# Reading a Minibinder Interface on an Aconitase X Swivel Domain

## The target surface

The most distinctive residue of this site is a helical serine that offers both its backbone and its small side chain for hydrogen bonding. Around it lies a greasier surface of leucine, isoleucine, valine and alanine, broken by an arginine beside a glutamate. The target is an aconitase X swivel domain-containing protein from an unclassified *Mesorhizobium*. The binder is a 63-residue minibinder built from helices joined by loops. Its structures and the effects of its substitutions were all computed, not measured, and may be wrong.

Target sequence: MISDALPILALEKPINLWGGLDPRDGTITDGGHPQRGQSIAGKVVILPGTHGSSSGVSILIDAVRRGFGPAAIVVRRPDPQIAIASLLARELYGTTLPVKVANADEYSQLEKQRSISVAHLFPSRDQNS

Starting binder, the first parent: MSENLSKEEKEEILLEANKNDLEEQKYAIAKYISEKELDDFVKQYPEQKELVDEIKKKKKKLQ

Predicted starting complex, target first:
Amino acid sequence: MISDALPILALEKPINLWGGLDPRDGTITDGGHPQRGQSIAGKVVILPGTHGSSSGVSILIDAVRRGFGPAAIVVRRPDPQIAIASLLARELYGTTLPVKVANADEYSQLEKQRSISVAHLFPSRDQNS
Amino acid sequence: MSENLSKEEKEEILLEANKNDLEEQKYAIAKYISEKELDDFVKQYPEQKELVDEIKKKKKKLQ
């Protein structure tokens, strides 16, 4: 039962994907970020927002393409940079970057959790079964 | 014209548009990603419908 869950990484601050993420291993590199040195790779990332240039979209796509992208991203509101990254990763490289837009209650709960399964995070298509 | 672009050329254009602003990214997607591909994407990720609808509107203006 326990092994199907993925770790949640709840980011304490917004991240500047351009310059604050290393696509070669998924590491947070922003020296001012409290979670610097932690990797997003394979984790369900709770993302409070992005800062900076739209060039960060390409950084995230590169991480995903290399196999060091997150297992999923959870945002509180639609974030067009994250949505575009998900679309382009799929269309250019055939890779998956699931993105959930969580309401306030879901977001708050996920921020406090240690893990969740991807199936639990995205139940809408699987609810028919 | 767009039908003569290789996969690598489309990739280069779409990634280069990310360096500009968000609207240029959306217009590049509208130009080089098909409506079928957008429909398939939103089937998998229904939460992204707002982005896809916006891109489809831009496609209509480009044609």
């Amino acid at each position: 039962m326990i092994s199907d869950a993925l770790p949640i990484l709840a980011l304490e601050k917004p991240i500047n994907l351009w310059g604050g993420l290393d696509p070669r291993d998924g590491t947070i590199t922003d020296g001012g970020h409290p979670q610097r040195g932690q990797s997003i790779a394979g984790k369900v990332v709770i993302l409070p927002g992005t800062h900076g240039s739209s060039s960060g979209v390409s950084i995230l796509i590169d991480a995903v393409r290399r196999g060091f992208g997150p297992a999923a991203i959870v945002v509180r509101r639609p974030d067009p940079q994250i949505a575009i990254a998900s679309l382009l990763a799929r269309e250019l490289y055939g890779t998956t970057l699931p993105v959930k837009v969580a309401n306030a209650d879901e977001y708050s709960q996920l921020e406090k959790q240690r893990s969740i399964s991807v199936a639990h995070l995205f139940p809408s298509r699987d609810q028919n079964s | 014209m767009s039908e003569n672009l290789s996969k690598e050329e489309k990739e280069e254009i779409l990634l280069e548009a990310n360096k500009n602003d968000l609207e240029e990214q959306k217009y590049a997607i509208a130009k080089y990603i098909s409506e079928k591909e957008l429909d398939d994407f939103v089937k998998q990720y229904p939460e992204q419908k707002e982005l896809v609808d916006e891109i489809k509107k831009k496609k209509k203006k480009l044609q």

The serine is the target's Ser54. In the starting model, the end of binder helix 1 and the side chain of Gln25 in helix 2 bonded with it. Binder Ile29, Leu38 and Phe41 covered the greasy patch around the target's Leu87.

## The first turn and the far loop

The first round tested D21Y, in the loop between helices 1 and 2. It was predicted to be strongly harmful, so the parent stayed. Asp21 had made only light contact with the target's Ser54. With Tyr21 the model settled on no reliable placement, so its new contacts are unknown. A bulky aromatic ring may simply have been too large for this tight turn.

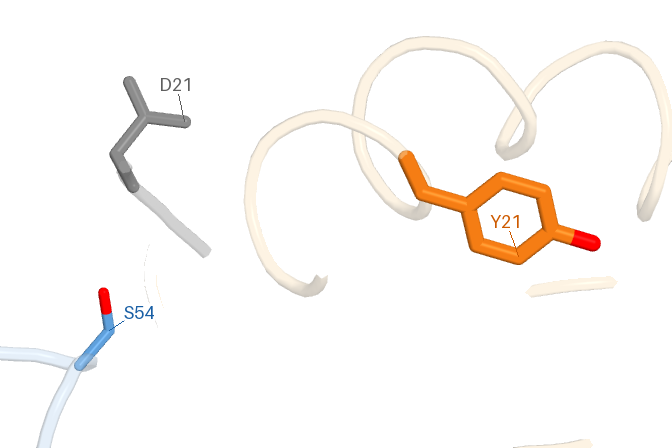
D21Y laid onto the earlier design's pose, with the old side chain gray, the new one orange and the target's Ser54 blue. In every panel, a dashed line is a polar contact in that particular model; only those that persist from model to model count as bonds in the text.

Next came K19P, near the end of helix 1. This substitution was expected to hurt badly, and it was not kept. Lys19 had only brushed the target's Ser54 and Ser55, and Pro19 gave no dependable pose to compare. Proline fits poorly within a helix, so the likely damage was to the binder's own shape rather than to a lost contact.

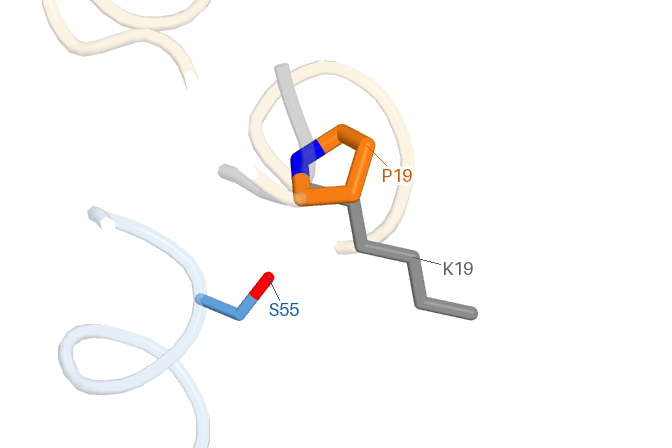
K19P near the target's Ser55.

P46R changed the loop between helices 3 and 4. It was predicted to be very harmful, and the parent was retained. Pro46 had no lasting contact with the target, and the Arg46 model was too uncertain to read. The contacts therefore don't explain the result, though losing proline's stiffness in the loop is one possibility.

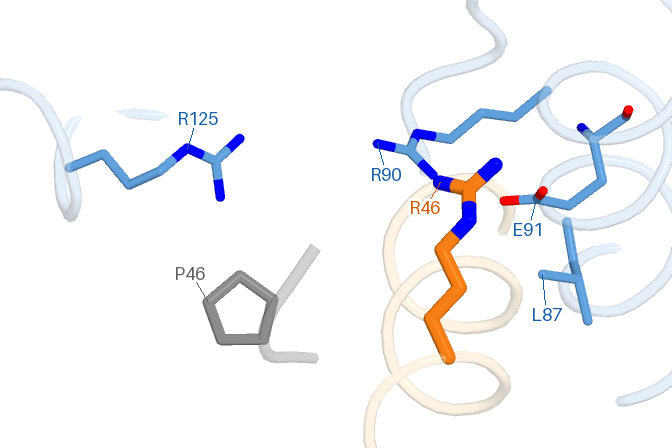
P46R laid onto the earlier design's pose, near the target's Leu87, Arg90, Glu91 and Arg125.

## The corner around Ser54

N18Q, at the end of helix 1, was predicted to be harmless, with no real gain or loss, so the parent carried on unchanged. Asn18 had used its backbone to bond with the target's Ser54 and Ser55, and its side chain to bond with Ser58 while resting against Val57. Gln18 gave up those hydrogen bonds and lay against Val57, Ser58 and Leu88. Lys19's backbone picked up a bond to Ser55, while Gln25 lost its packing on Ile84. These exchanges may roughly have balanced.

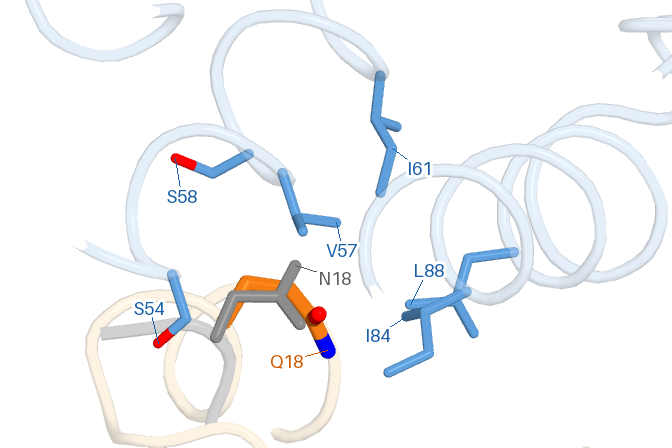
N18Q among the target's Ser54, Val57, Ser58, Ile61, Ile84 and Leu88.

At the neighboring position, K19M was also expected to make little difference, and it was not adopted. The backbone of Met19 bonded to the target's Ser54, where Lys19 had made only slight contact. Elsewhere, binder Lys7 gained packing on Tyr93, but Glu11 lost its packing on Leu92, and the backbone bonds from Asn18 to Ser55 and from Asn20 to Ser54 disappeared. The lysine's charge seems not to have been essential here.

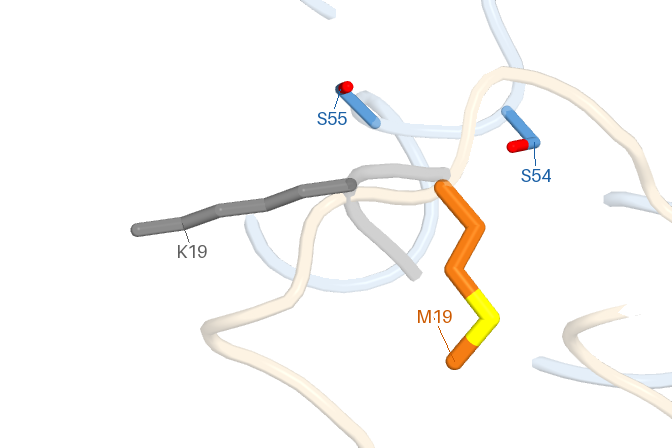
K19M beside the target's Ser54 and Ser55.

Then Q25E altered helix 2, and the prediction was strongly harmful; the parent kept its glutamine. Gln25's side chain had bonded to the backbone of the target's Ser54 and packed against Ile84. Glu25 produced no trustworthy pose, so the fate of those contacts is unknown. The two side chains are similar in size, which makes the added negative charge the likeliest problem.

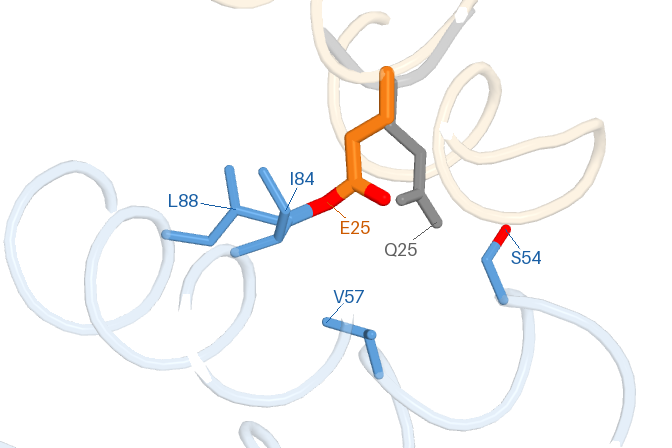
Q25E near the target's Ser54, Val57, Ile84 and Leu88.

## The rim and the greasy patch

E50S, in helix 4, was predicted to be harmless, and the parent remained as it was. Glu50 had touched the target's Pro78 only lightly, and Ser50 made no lasting contact at all. With so little at stake in either model, a flat result is unsurprising.

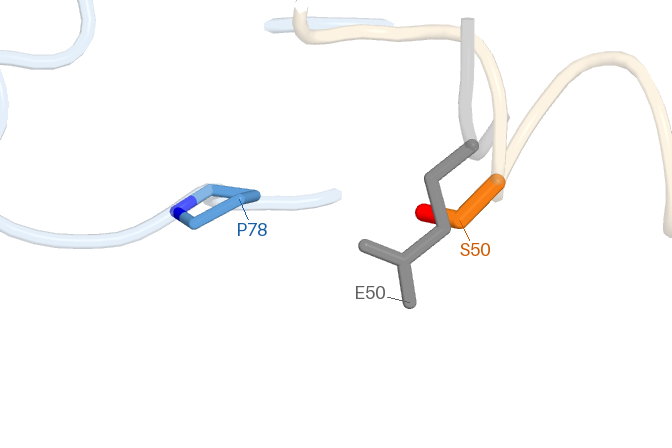
E50S near the target's Pro78.

A substitution in helix 3, F41H, was expected to hurt severely and was set aside. Phe41 had lain against the target's Ser86 and Leu87. His41 is also aromatic, but smaller and more polar, and the model could not place it reliably. The likely inference is that this spot needs a larger, greasier ring.

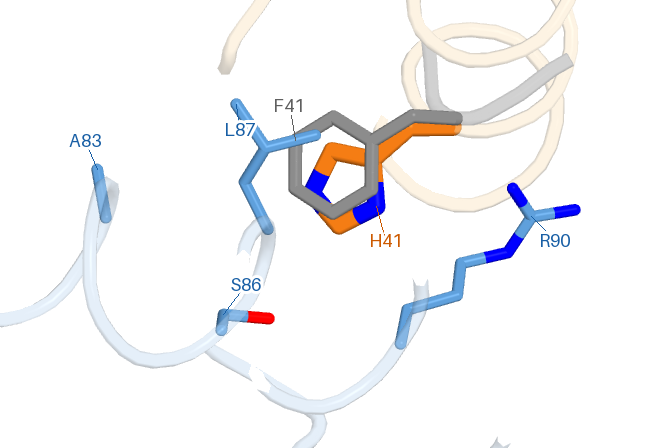
F41H laid onto the earlier design's pose, near the target's Ala83, Ser86, Leu87 and Arg90.

L22R, at the start of helix 2, was predicted to be strongly harmful, so the parent's leucine stayed. Leu22 had packed against the target's Pro80, one nonpolar side chain against another. Arg22 left no pose firm enough to interpret. Putting a long, charged chain in a nonpolar contact probably cost more than it could return.

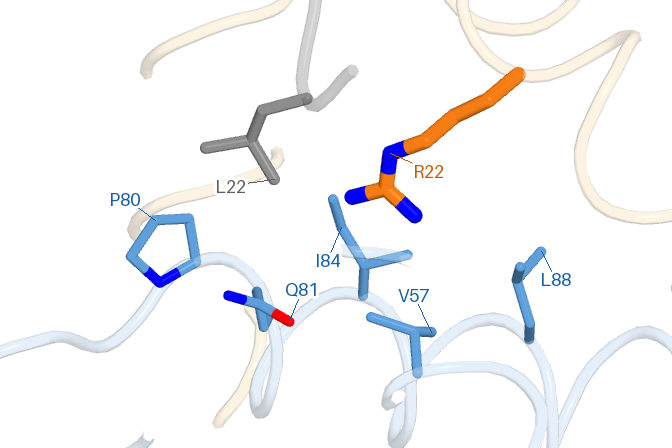
L22R laid onto the earlier design's pose, near the target's Val57, Pro80, Gln81, Ile84 and Leu88.

## Both loops again

D21S returned to the loop after helix 1. It was predicted to be helpful, and it became the new parent. Asp21 and Ser21 each made only slight contact with the target's Ser54, so the contacts don't account for the gain. Serine is smaller than aspartate and carries no charge, and either trait might suit the turn better.

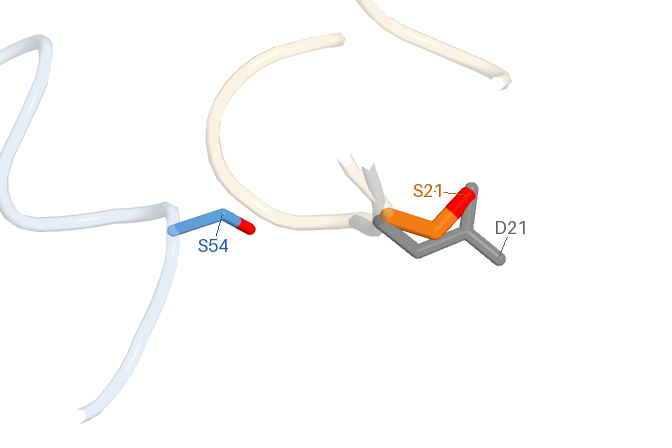
D21S beside the target's Ser54.

In the other loop, Q48H was likewise expected to help, and it was carried forward alongside Ser21. Gln48 had packed against the target's Ala83 and Val99, and His48 kept both contacts. The listed contacts therefore don't show where the improvement came from. A flatter, aromatic side chain may cover these nonpolar neighbors better, but that is only an inference.

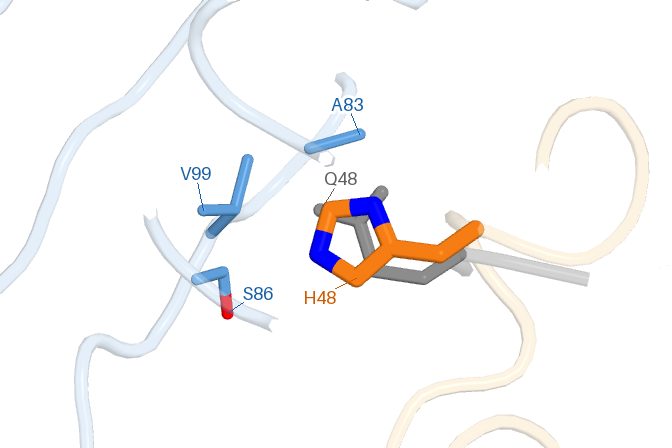
Q48H near the target's Ala83, Ser86 and Val99.

S21L was then tried on this updated parent. The prediction was strongly harmful, and Ser21 was kept. Ser21 had touched the target's Ser54 only lightly, while Leu21 gave no dependable pose. Leucine is uncharged, like serine, so bulk or greasiness is the more likely fault, in keeping with the poor result for tyrosine here.

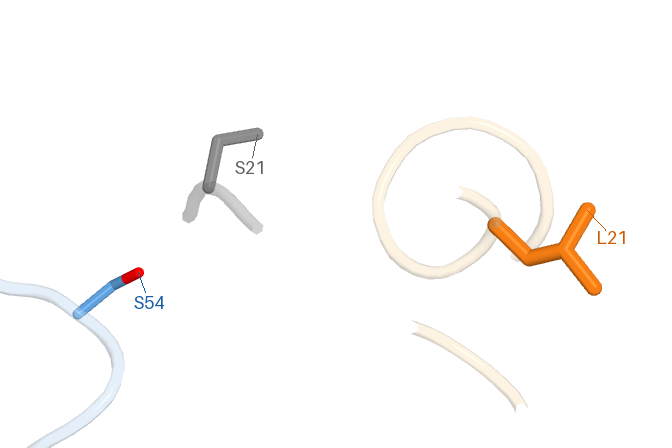
S21L laid onto the earlier design's pose, near the target's Ser54.

## The Leu87 contact and the end of helix 1

L38Q, in helix 3, was expected to hurt badly, so the parent held. Leu38 had packed on the target's Leu87, and Gln38 made no lasting contact. Farther away, Asn18 traded its backbone bond with Ser55 for packing against that same residue. The likeliest cost was the lost greasy contact, since a polar amide is a poor match for leucine.

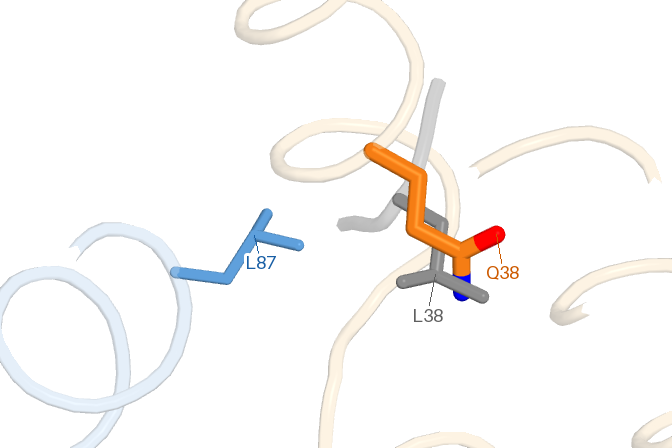
L38Q beside the target's Leu87.

N18A, back at the end of helix 1, was predicted to be very helpful, and it joined Ser21 and His48 in the new parent. Asn18's bonds to the target's Ser54, Ser55 and Ser58 were replaced by a backbone-to-backbone bond between Ala18 and Ser58, with packing on Ser58. Contact with Val57 was lost. Nearby, Leu14 gained packing on Leu92, Lys19's backbone bonded to Ser55, and Leu22 reached Ser54, while Glu11 lost both its contacts with Tyr93. Alanine's small size may have let the helix end settle differently, though the mixed exchange doesn't prove it.

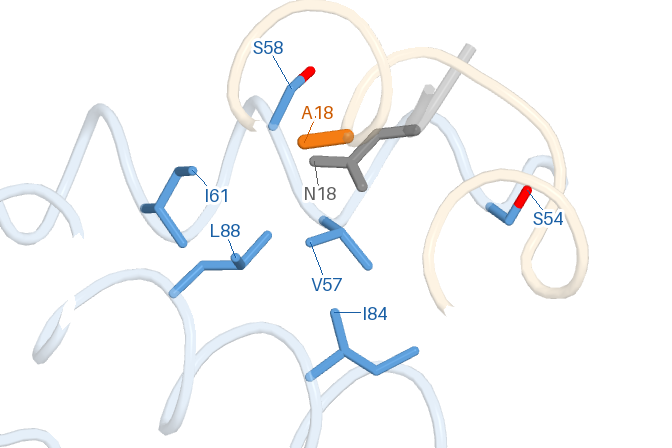
N18A among the target's Ser54, Val57, Ser58, Ile61, Ile84 and Leu88.

N20R, in the adjoining loop, was predicted to be harmless, and the parent didn't change. Asn20 and Arg20 both bonded to the target's Ser54 through their backbone, which would explain why the side chain mattered little. His48 also gained a hydrogen bond to Ser86, with no clear overall benefit.

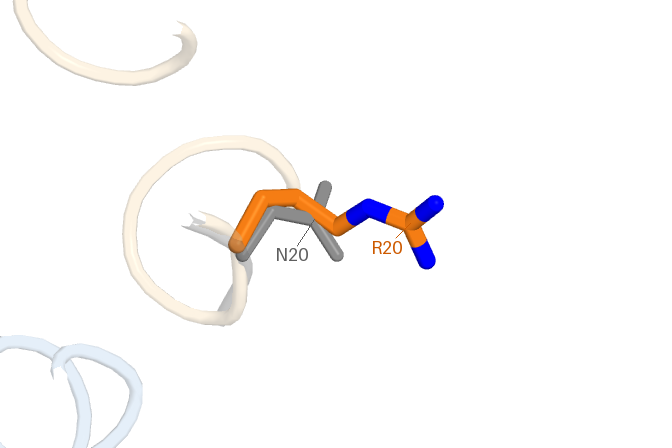
N20R, with no target residue close enough to be drawn.

## Across helices 3 and 2

Q44E, in helix 3, was expected to be neutral and was not adopted. Gln44 had touched the target's Arg90 only slightly, whereas Glu44 formed a salt bridge with it. Opposite charges attract, but the cost of pulling both away from water may have canceled the gain.

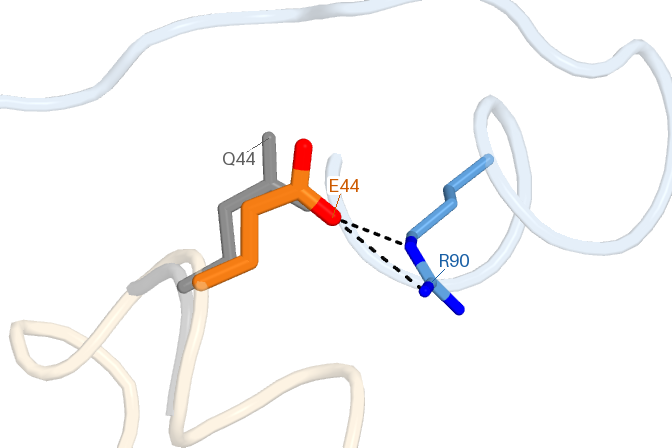
Q44E beside the target's Arg90.

I29K, in the middle of helix 2, was predicted to be strongly harmful, so isoleucine remained in the parent. Ile29 had packed against the target's Ile84, Leu87 and Leu88. Lys29 yielded no reliable pose. A positive charge facing three greasy side chains is a probable reason for the loss.

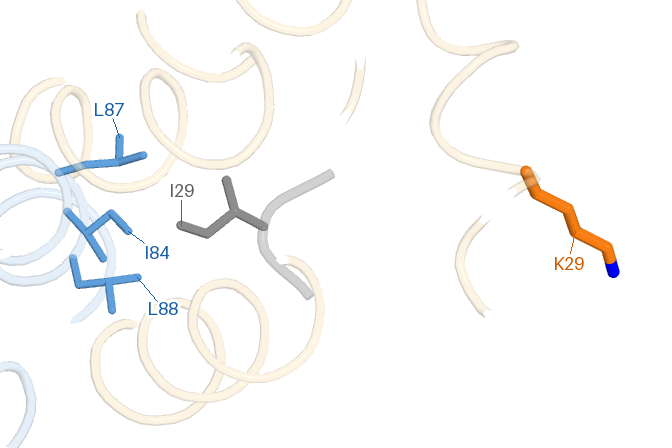
I29K laid onto the earlier design's pose, near the target's Ile84, Leu87 and Leu88.

E23D, near the start of the same helix, was predicted to be harmless, and the parent kept Glu23. Neither Glu23 nor Asp23 held a lasting contact with the target. The substitution also preserved the negative charge, so little change would be expected.

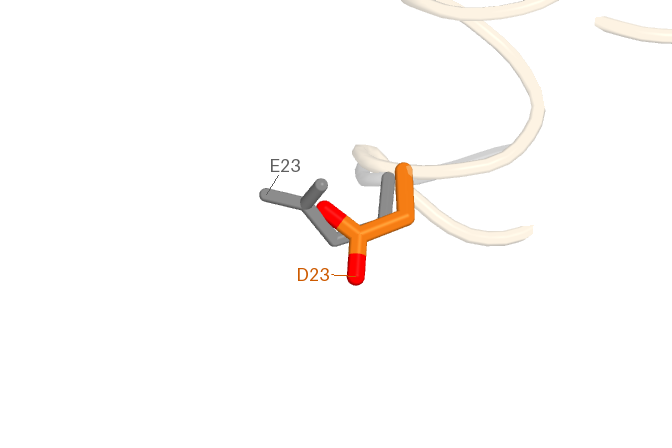
E23D, with no target residue close enough to be drawn.

Q25I was expected to hurt, plainly though not drastically, and was not kept. Gln25 had bonded through its side chain to the backbone of the target's Ser54 and packed on Val57 and Ile84. Ile25 packed on Ile84 and Leu88 but could not make that bond. Glu11 and Ala18 gained contacts, while Leu14 lost its packing on Leu88 and Leu92. Losing the polar link to Ser54 probably outweighed the extra greasiness.

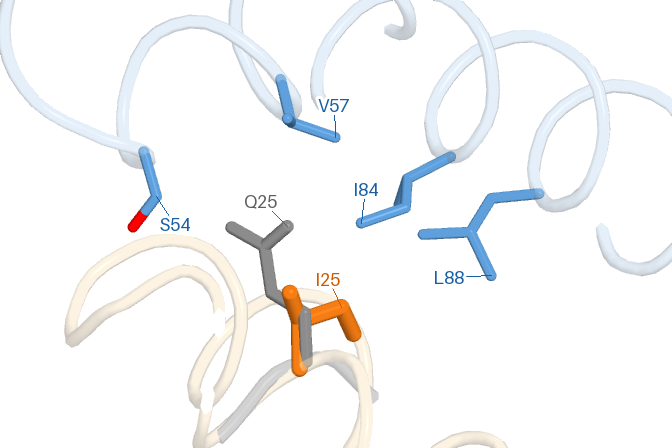
Q25I among the target's Ser54, Val57, Ile84 and Leu88.

The best design overall was therefore the parent carrying N18A, D21S and Q48H, predicted to be much better than the starting binder.

Final binder sequence: MSENLSKEEKEEILLEAAKNSLEEQKYAIAKYISEKELDDFVKQYPEHKELVDEIKKKKKKLQ

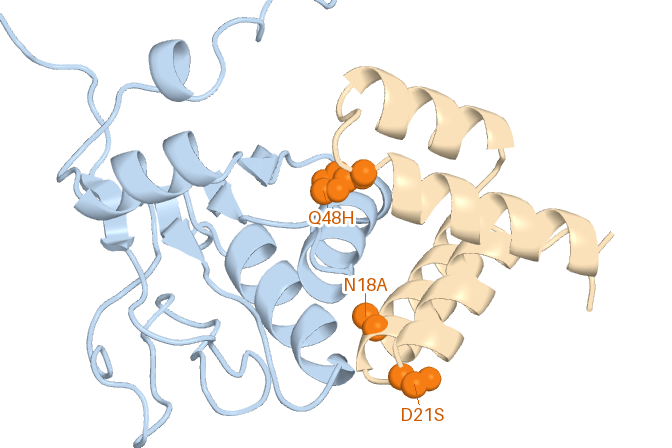
The whole final complex, with the target pale blue, the binder pale orange, and the side chains changed by N18A, D21S and Q48H as orange spheres.

## What this target wants from a binder

The predictions favor a greasy core with a small, carefully shaped polar corner. Leu22, Ile29, Leu38 and Phe41 carry much of the core, facing the target's Pro80, Ile84, Leu87 and Leu88. Each needs a nonpolar side chain: a charge at 22 or 29, or a more polar residue at 38 or 41, was predicted to be very costly. Leu14, Leu15 and Leu51 also pack there in the final model, but they were never varied.

Near the target's Ser54, position 25 favors glutamine, which is neutral, able to hydrogen bond and long enough to pack. Glutamate and isoleucine both fared worse. Position 18 favors small alanine, and position 21 favors serine over aspartate, with tyrosine and leucine to be avoided. Histidine is preferred to glutamine at 48, for reasons the contacts leave open.

Proline has its place: the predictions favor keeping it at 46 and keeping it out of 19, where methionine was tolerated. Positions 20, 23, 44 and 50 accepted the single substitution tried at each, so they seem better suited to adjusting other properties than to gaining affinity. The new salt bridge at 44 carries a wider lesson: an added contact does not guarantee a better predicted binder.